Q: What is the target?

A: A bacterial protein containing a dodecin domain, a small fold known for binding flavins. The binder is a nanobody. All structures and binding effects described here come from computational prediction, not from experiments.

Q: The target sequence is: MSVAKIIELTADGKSIEDAVQNAVSTANKSVRNITGVYVQDIKGMVEDGAVTSFRVNCKVTFIVGD

The starting nanobody is: DVQLVESGGGLVQPGGSLRLSCAASESLTDDNVMAWYRQGPGEQRELVAVILGSSIIGYADSVKGRFTISRDNAKNMVYLLMSNLRPEDTAVYYCNRDRDAPWGQGTQVTVSS

Predicted complex (target, then binder):
Amino acid sequence: MSVAKIIELTADGKSIEDAVQNAVSTANKSVRNITGVYVQDIKGMVEDGAVTSFRVNCKVTFIVGD
Amino acid sequence: DVQLVESGGGLVQPGGSLRLSCAASESLTDDNVMAWYRQGPGEQRELVAVILGSSIIGYADSVKGRFTISRDNAKNMVYLLMSNLRPEDTAVYYCNRDRDAPWGQGTQVTVSS
């Protein structure tokens, strides 16, 4: 029997896509069988009027039990 | 091979707090993903918290808001601050570097009145 579990991560990146990939890549080093990611929140970091990076909060889903 | 030694466990009442420590035999860098896992009686080992560098931090839903992972690379230490503990948190707690390193003996946390 398999069970879906969730880990919630905050990660930074140079783009939104990069930040999400960093969250998933980090989780992948600690769990197997990641099947999805839900992007809950996206924050842009601003310096001197420019967006310099992004921070995301993600829920990463993985399967346990098989 | 890195060796990881867990400590700080014990018996605590529901609602209480503990800080677990993980001492590494080799230098830790911001490139190492460090994590805490736990295994309750009759259960599989499950991920509790993960940290990469100073800014990528994750928690299992069951502990989010109650546990805090941190690291001190200068001391080769990783910590898990556990607050508002519940009987369901009773387990042997392990730290590891990327899930494939050898497991240590762990540290027992028992939450009971």
């Amino acid at each position: 029997m398999s069970v879906a579990k969730i880990i919630e991560l905050t990660a930074d990146g140079k783009s939104i896509e990069d930040a999400v990939q960093n969250a998933v890549s980090t989780a992948n080093k600690s769990v197997r069988n990641i099947t999805g990611v839900y992007v809950q929140d996206i924050k842009g970091m601003v310096e001197d009027g420019a967006v310099t990076s992004f921070r995301v909060n993600c829920k990463v889903t993985f399967i346990v039990g098989d | 091979d890195v060796q990881l030694v867990e400590s700080g466990g014990g018996l605590v009442q529901p609602g209480g707090s503990l800080r677990l420590s993980c001492a590494a035999s080799e230098s830790l860098t911001d490139d190492n993903v460090m994590a805490w896992y736990r295994q309750g009686p009759g259960e599989q080992r499950e991920l509790v918290a993960v940290i990469l560098g100073s800014s990528i931090i994750g928690y299992a839903d069951s502990v989010k808001g109650r546990f805090t992972i941190s690291r001190d690379n200068a001391k080769n230490m990783v910590y898990l601050l556990m607050s508002n503990l519940r009987p369901e948190d009773t387990a042997v707690y392990y730290c590891n570097r990327d899930r494939d390193a050898p497991w240590g003996q762990g540290t027992q946390v028992t939450v009971s009145s």

Numbering each chain sequentially, where do they meet?

A: Mainly along the target's strand from K5 to D12 and around its helix residues T26, K29 and S30, followed by loop residues V31 and R32. The nanobody pairs backbone to backbone with the strand, while its CDR loops and framework rest against the helix and loop.

Q: What does S55R do in the nanobody's CDR2?

A: The mutant is expected to be a stronger binder. Serine only grazes target T10, A11 and D12, whereas the long, positive arginine forms a salt bridge with D12, the likely source of the gain. This becomes the working design.

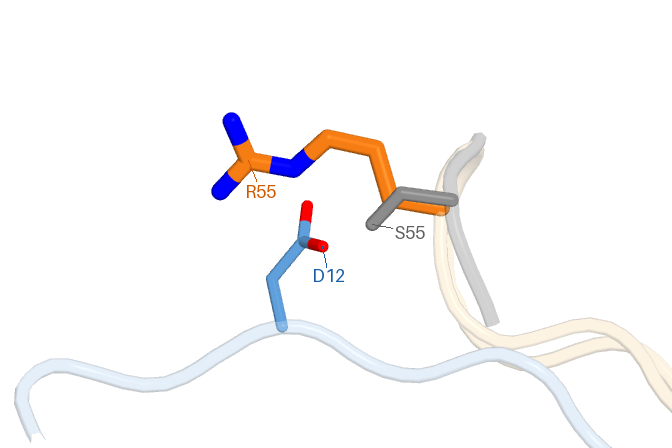
S55R beside target D12, with the old side chain gray, the new one orange and target residues blue. Each close-up shows one of several predicted models, with close polar atoms joined by dashes; the text follows the consensus of the predictions, so the two can differ.

Q: And L52K, in the same loop?

A: The predicted effect is positive, so it is carried forward. Leucine packs against target T26, while lysine hardly reaches it. The contacts don't explain the gain.

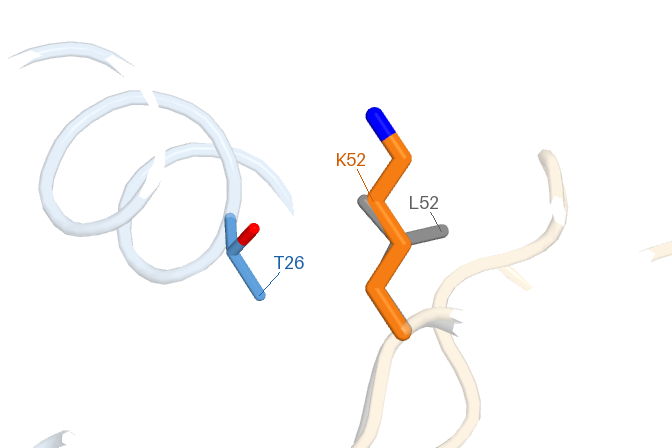
L52K with target T26.

Q: What about V33A in CDR1?

A: A weaker binder is expected, and valine stays. It rests on T26 and K29 of the target helix, but alanine only brushes T26. The smaller side chain probably leaves that space underfilled.

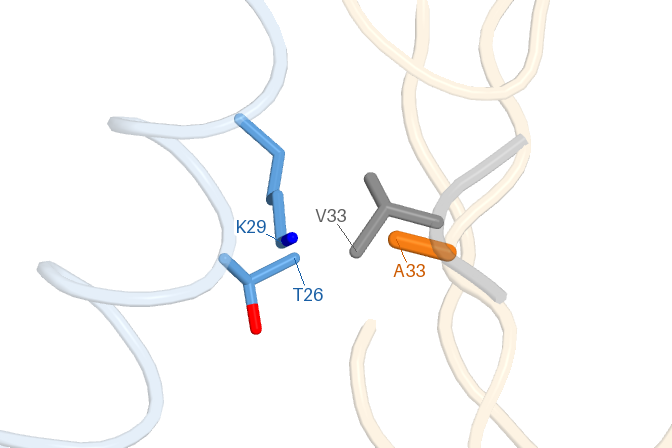
V33A with target T26 and K29.

Q: And V33L?

A: The predicted effect is strongly negative. No reliable binding pose emerges to replace valine's fit against T26 and K29. With smaller and larger residues both doing worse, the spot seems to suit valine's compact, branched shape.

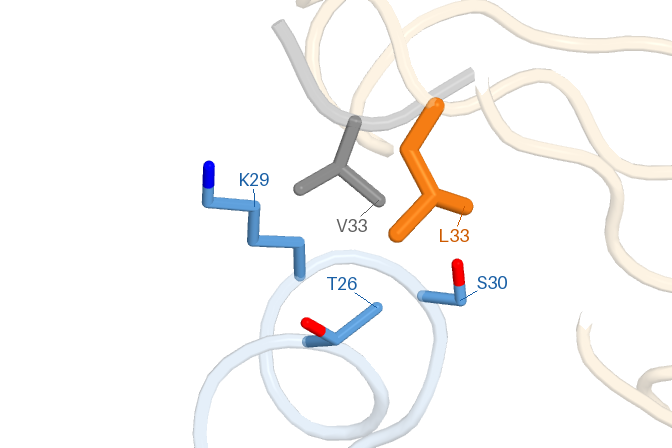
V33L with target T26, K29 and S30.

Q: How does R99H in CDR3 fare?

A: It is expected to be a much weaker binder. In the working design, arginine lies against target S30 and hydrogen-bonds to its backbone, despite the like charge of target R32 nearby. With histidine, the model cannot place the nanobody confidently. A short, rigid ring may be unable to follow the same path.

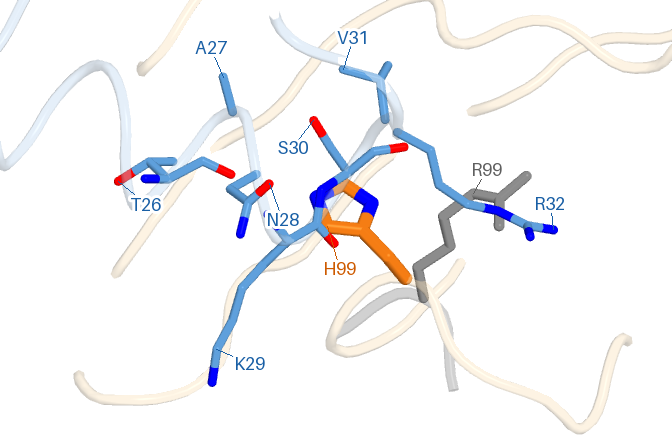
R99H overlaid on the earlier design's pose, with target T26 through R32.

Q: What happens with I56T in CDR2?

A: This is expected to be a stronger binder, and it joins S55R and L52K in the working design. Threonine packs on target A11 and T26 just as isoleucine does, so the contacts give no clear reason. A smaller, more polar side chain that is still branched may fit more comfortably.

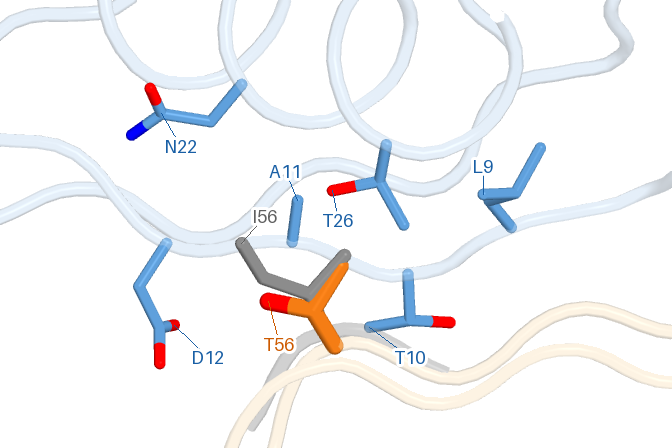
I56T with target L9, T10, A11, D12, N22 and T26.

Q: And its neighbor, with I57V?

A: The predicted effect is neutral, and isoleucine is retained. Both residues make a backbone hydrogen bond to target T10. Both also branch at the beta carbon, which generally favors an extended strand.

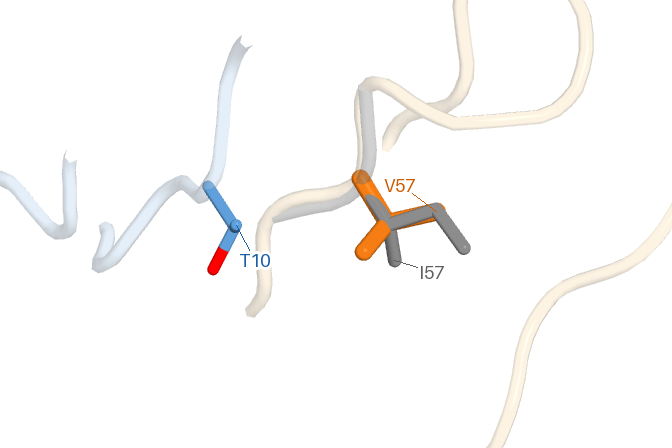
I57V with target T10.

Q: What does G58S do, further along CDR2?

A: Its predicted effect is heavily negative. Glycine has only glancing contact with target E8 and L9, yet serine leaves no dependable pose. The position lies between binder I57 and Y59, which both bond to the target backbone, so there may be no room for a side chain.

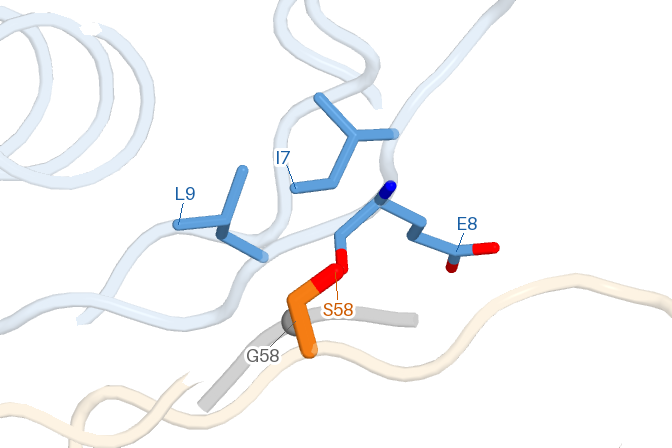
G58S with target I7, E8 and L9.

Q: How about V50F, also in CDR2?

A: The mutant is expected to be a weaker binder and is dropped. Valine packs on target S30. Phenylalanine reaches I7, L9, T26 and A27 as well, and binder K52 now settles against T26. The wider contact doesn't account for the loss, though the bulky ring may crowd the space between strand and helix.

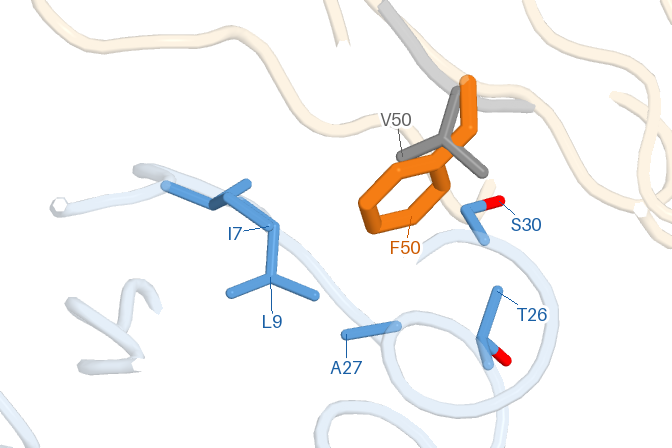
V50F with target I7, L9, T26, A27 and S30.

Q: What if the binder's charge is reversed with R55E?

A: The predicted effect is negative, so arginine remains. It forms a salt bridge with target D12 and a backbone hydrogen bond to the target's own R55, despite their shared charge. Glutamate gains a salt bridge with target R55 but puts a negative charge beside D12. Complementing D12 appears to matter more.

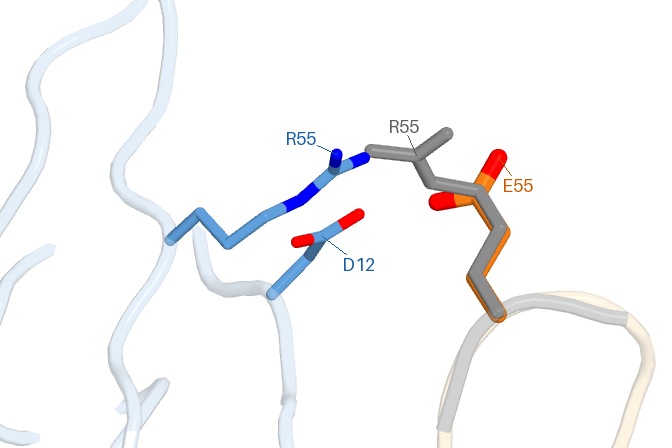
R55E with target D12 and R55.

Q: What about Y59P in CDR2?

A: A far weaker binder is expected. Tyrosine's backbone hydrogen-bonds to that of target E8, and with proline no trustworthy pose is found. Proline lacks an amide hydrogen and bends strands, which could break the pairing, though losing the aromatic ring may also matter.

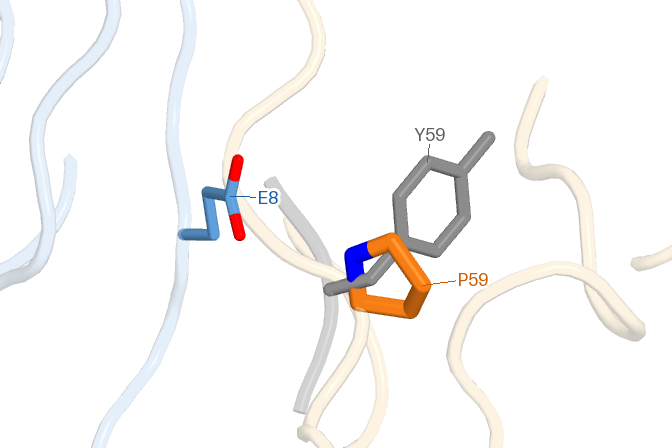
Y59P overlaid on the earlier design's pose, with target E8.

Q: How does R99K compare?

A: Predicted binding is essentially unchanged, and arginine stays. Arginine bonds to the backbone of target S30 and packs on S30 and R32. Lysine instead has hydrogen bonds involving N28, K29 and R32, and lies along K29 through R32. Either long, flexible, positive side chain seems acceptable.

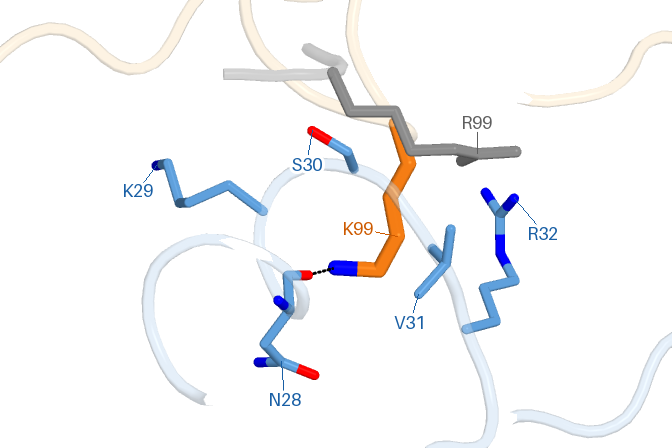
R99K with target N28 through R32.

Q: And Y59D?

A: The predicted effect is sharply negative, with no credible pose preserving the bond to target E8. Aspartate has an amide hydrogen, so that alone is not enough. Like proline, it is a poor strand former and removes the aromatic ring, and it could also repel E8.

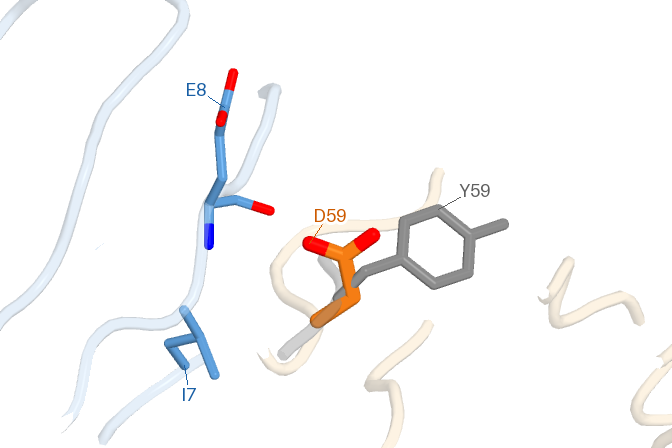
Y59D overlaid on the earlier design's pose, with target I7 and E8.

Q: What does I57M do?

A: It is expected to be a weaker binder. The backbone bond to target T10 survives, so the contacts don't show why. Methionine lacks the beta branching of isoleucine and valine, and may hold the strand less firmly.

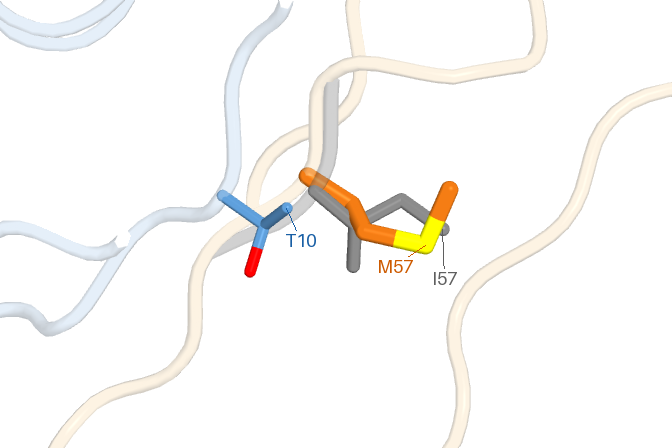
I57M with target T10.

Q: What about D98G in CDR3?

A: The predicted effect is negligible, and the mutation is not kept. Aspartate and glycine both just skim target K29. Elsewhere, binder R99 gains packing on target V31 and binder D100 a salt bridge with target R32, while binder V50 loses its contact with target S30. These shifts may offset one another.

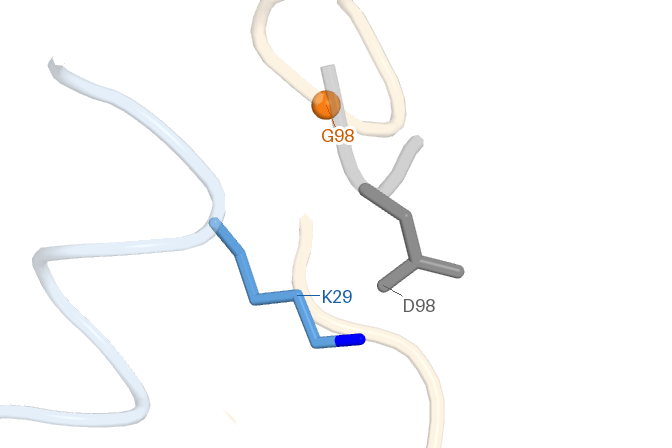
D98G with target K29.

Q: How does G58N fare?

A: This mutant is expected to be a much weaker binder. Where glycine sits lightly by target E8 and L9, asparagine yields no convincing complex. As with serine, crowding of the paired strands is a plausible cause.

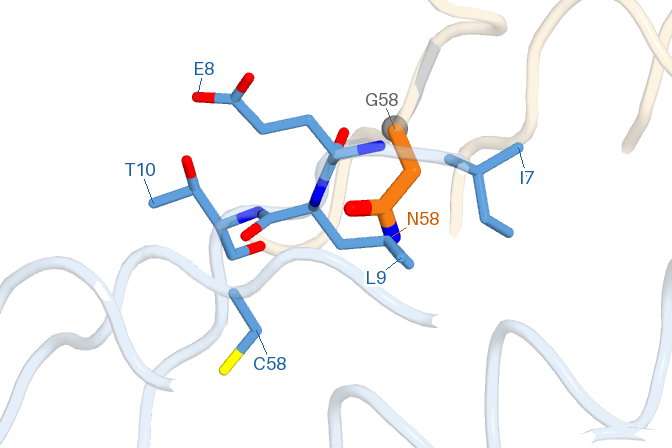
G58N overlaid on the earlier design's pose, with target I7, E8, L9, T10 and C58.

Q: And G58A?

A: Again the predicted effect is strongly negative. Alanine packs on target L9, which glycine scarcely meets, and binder R99 picks up target V31. However, binder T56 loses its packing on target A11, and binder D61 its packing on target I6. Even a methyl group seems to pry the strands apart.

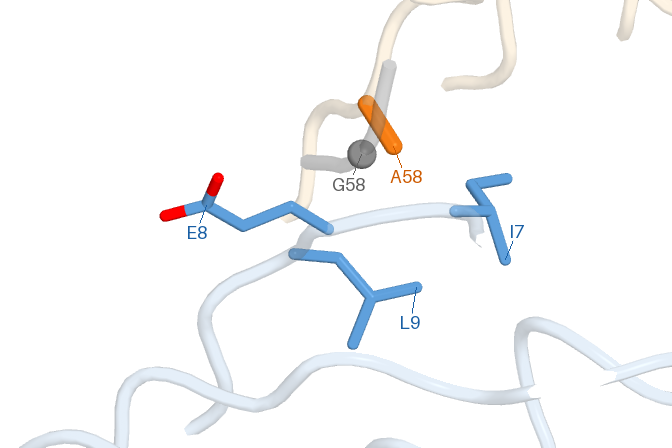
G58A with target I7, E8 and L9.

Q: What happens with R99Y?

A: A far weaker binder is expected. Arginine's contacts with target S30 and R32 give way to an uncertain pose. Tyrosine and histidine both fare badly where lysine is tolerated, suggesting a need for flexibility, positive charge or both.

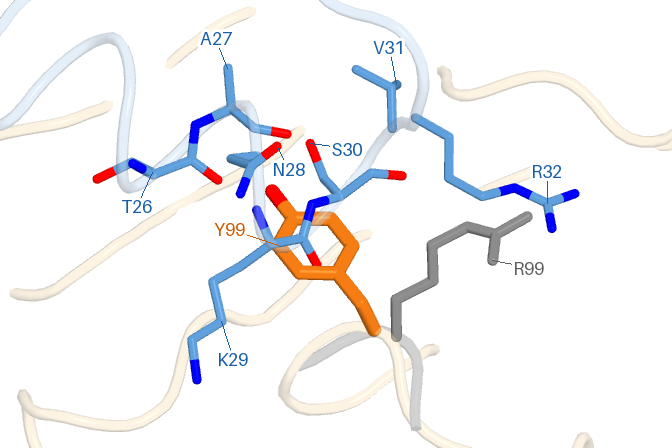
R99Y overlaid on the earlier design's pose, with target T26 through R32.

Q: And I57P?

A: The predicted effect is severely negative, and the model finds no pose it can trust. Isoleucine pairs with the backbone of target T10. Proline cannot donate a backbone hydrogen bond and probably distorts the strand.

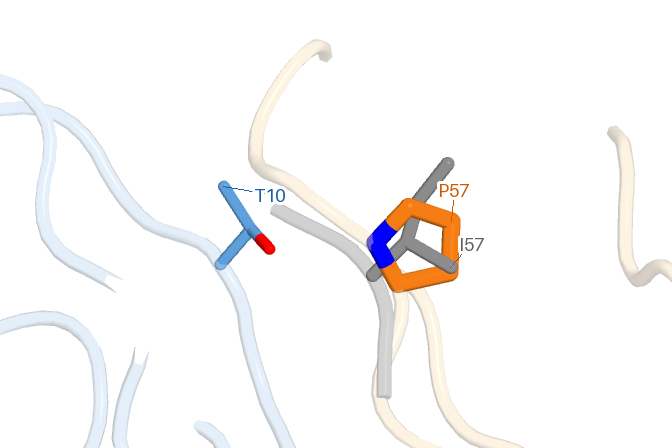
I57P overlaid on the earlier design's pose, with target T10.

Q: Which design comes out best?

A: The one carrying L52K, S55R and I56T. It is expected to be a much stronger binder than the starting nanobody, although its modelled interface is only moderately confident.

Its sequence is: DVQLVESGGGLVQPGGSLRLSCAASESLTDDNVMAWYRQGPGEQRELVAVIKGSRTIGYADSVKGRFTISRDNAKNMVYLLMSNLRPEDTAVYYCNRDRDAPWGQGTQVTVSS

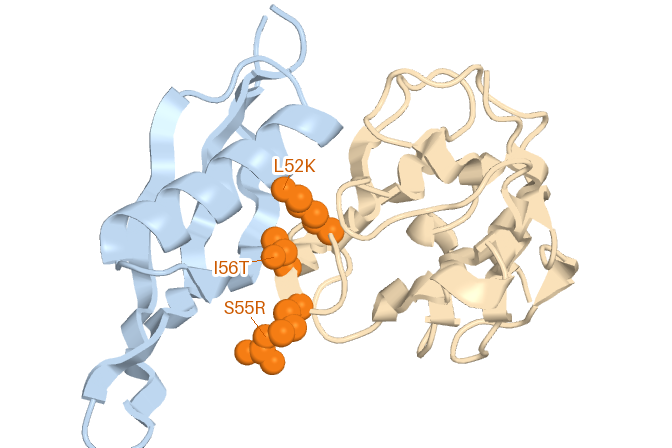
The whole final complex, with the target pale blue, the binder pale orange and side chains that differ from the start as orange spheres.

Q: What does this target want from a binder?

A: The predictions favor an undisturbed strand pairing, with binder positions 57, 59 and 61 bonding to the backbone of target T10, E8 and I6. That goes with beta-branched isoleucine or valine at 57, glycine at 58 and tyrosine at 59. They also favor arginine at 55 facing target D12, threonine at 56, valine at 33 and 50 against the helix, and arginine or lysine at 99. Lysine beats leucine at 52, for unclear reasons.

Binder framework residues Y37, E46, L47 and K64 also contact the target, but their importance is untested, as is that of D61.

The predictions disfavor proline in the pairing strand, methionine at 57, any side chain tried at 58, negative charge at 55 or 59, rings at 50 or 99, and shrinking or enlarging V33. Added contact alone does not make a better predicted binder.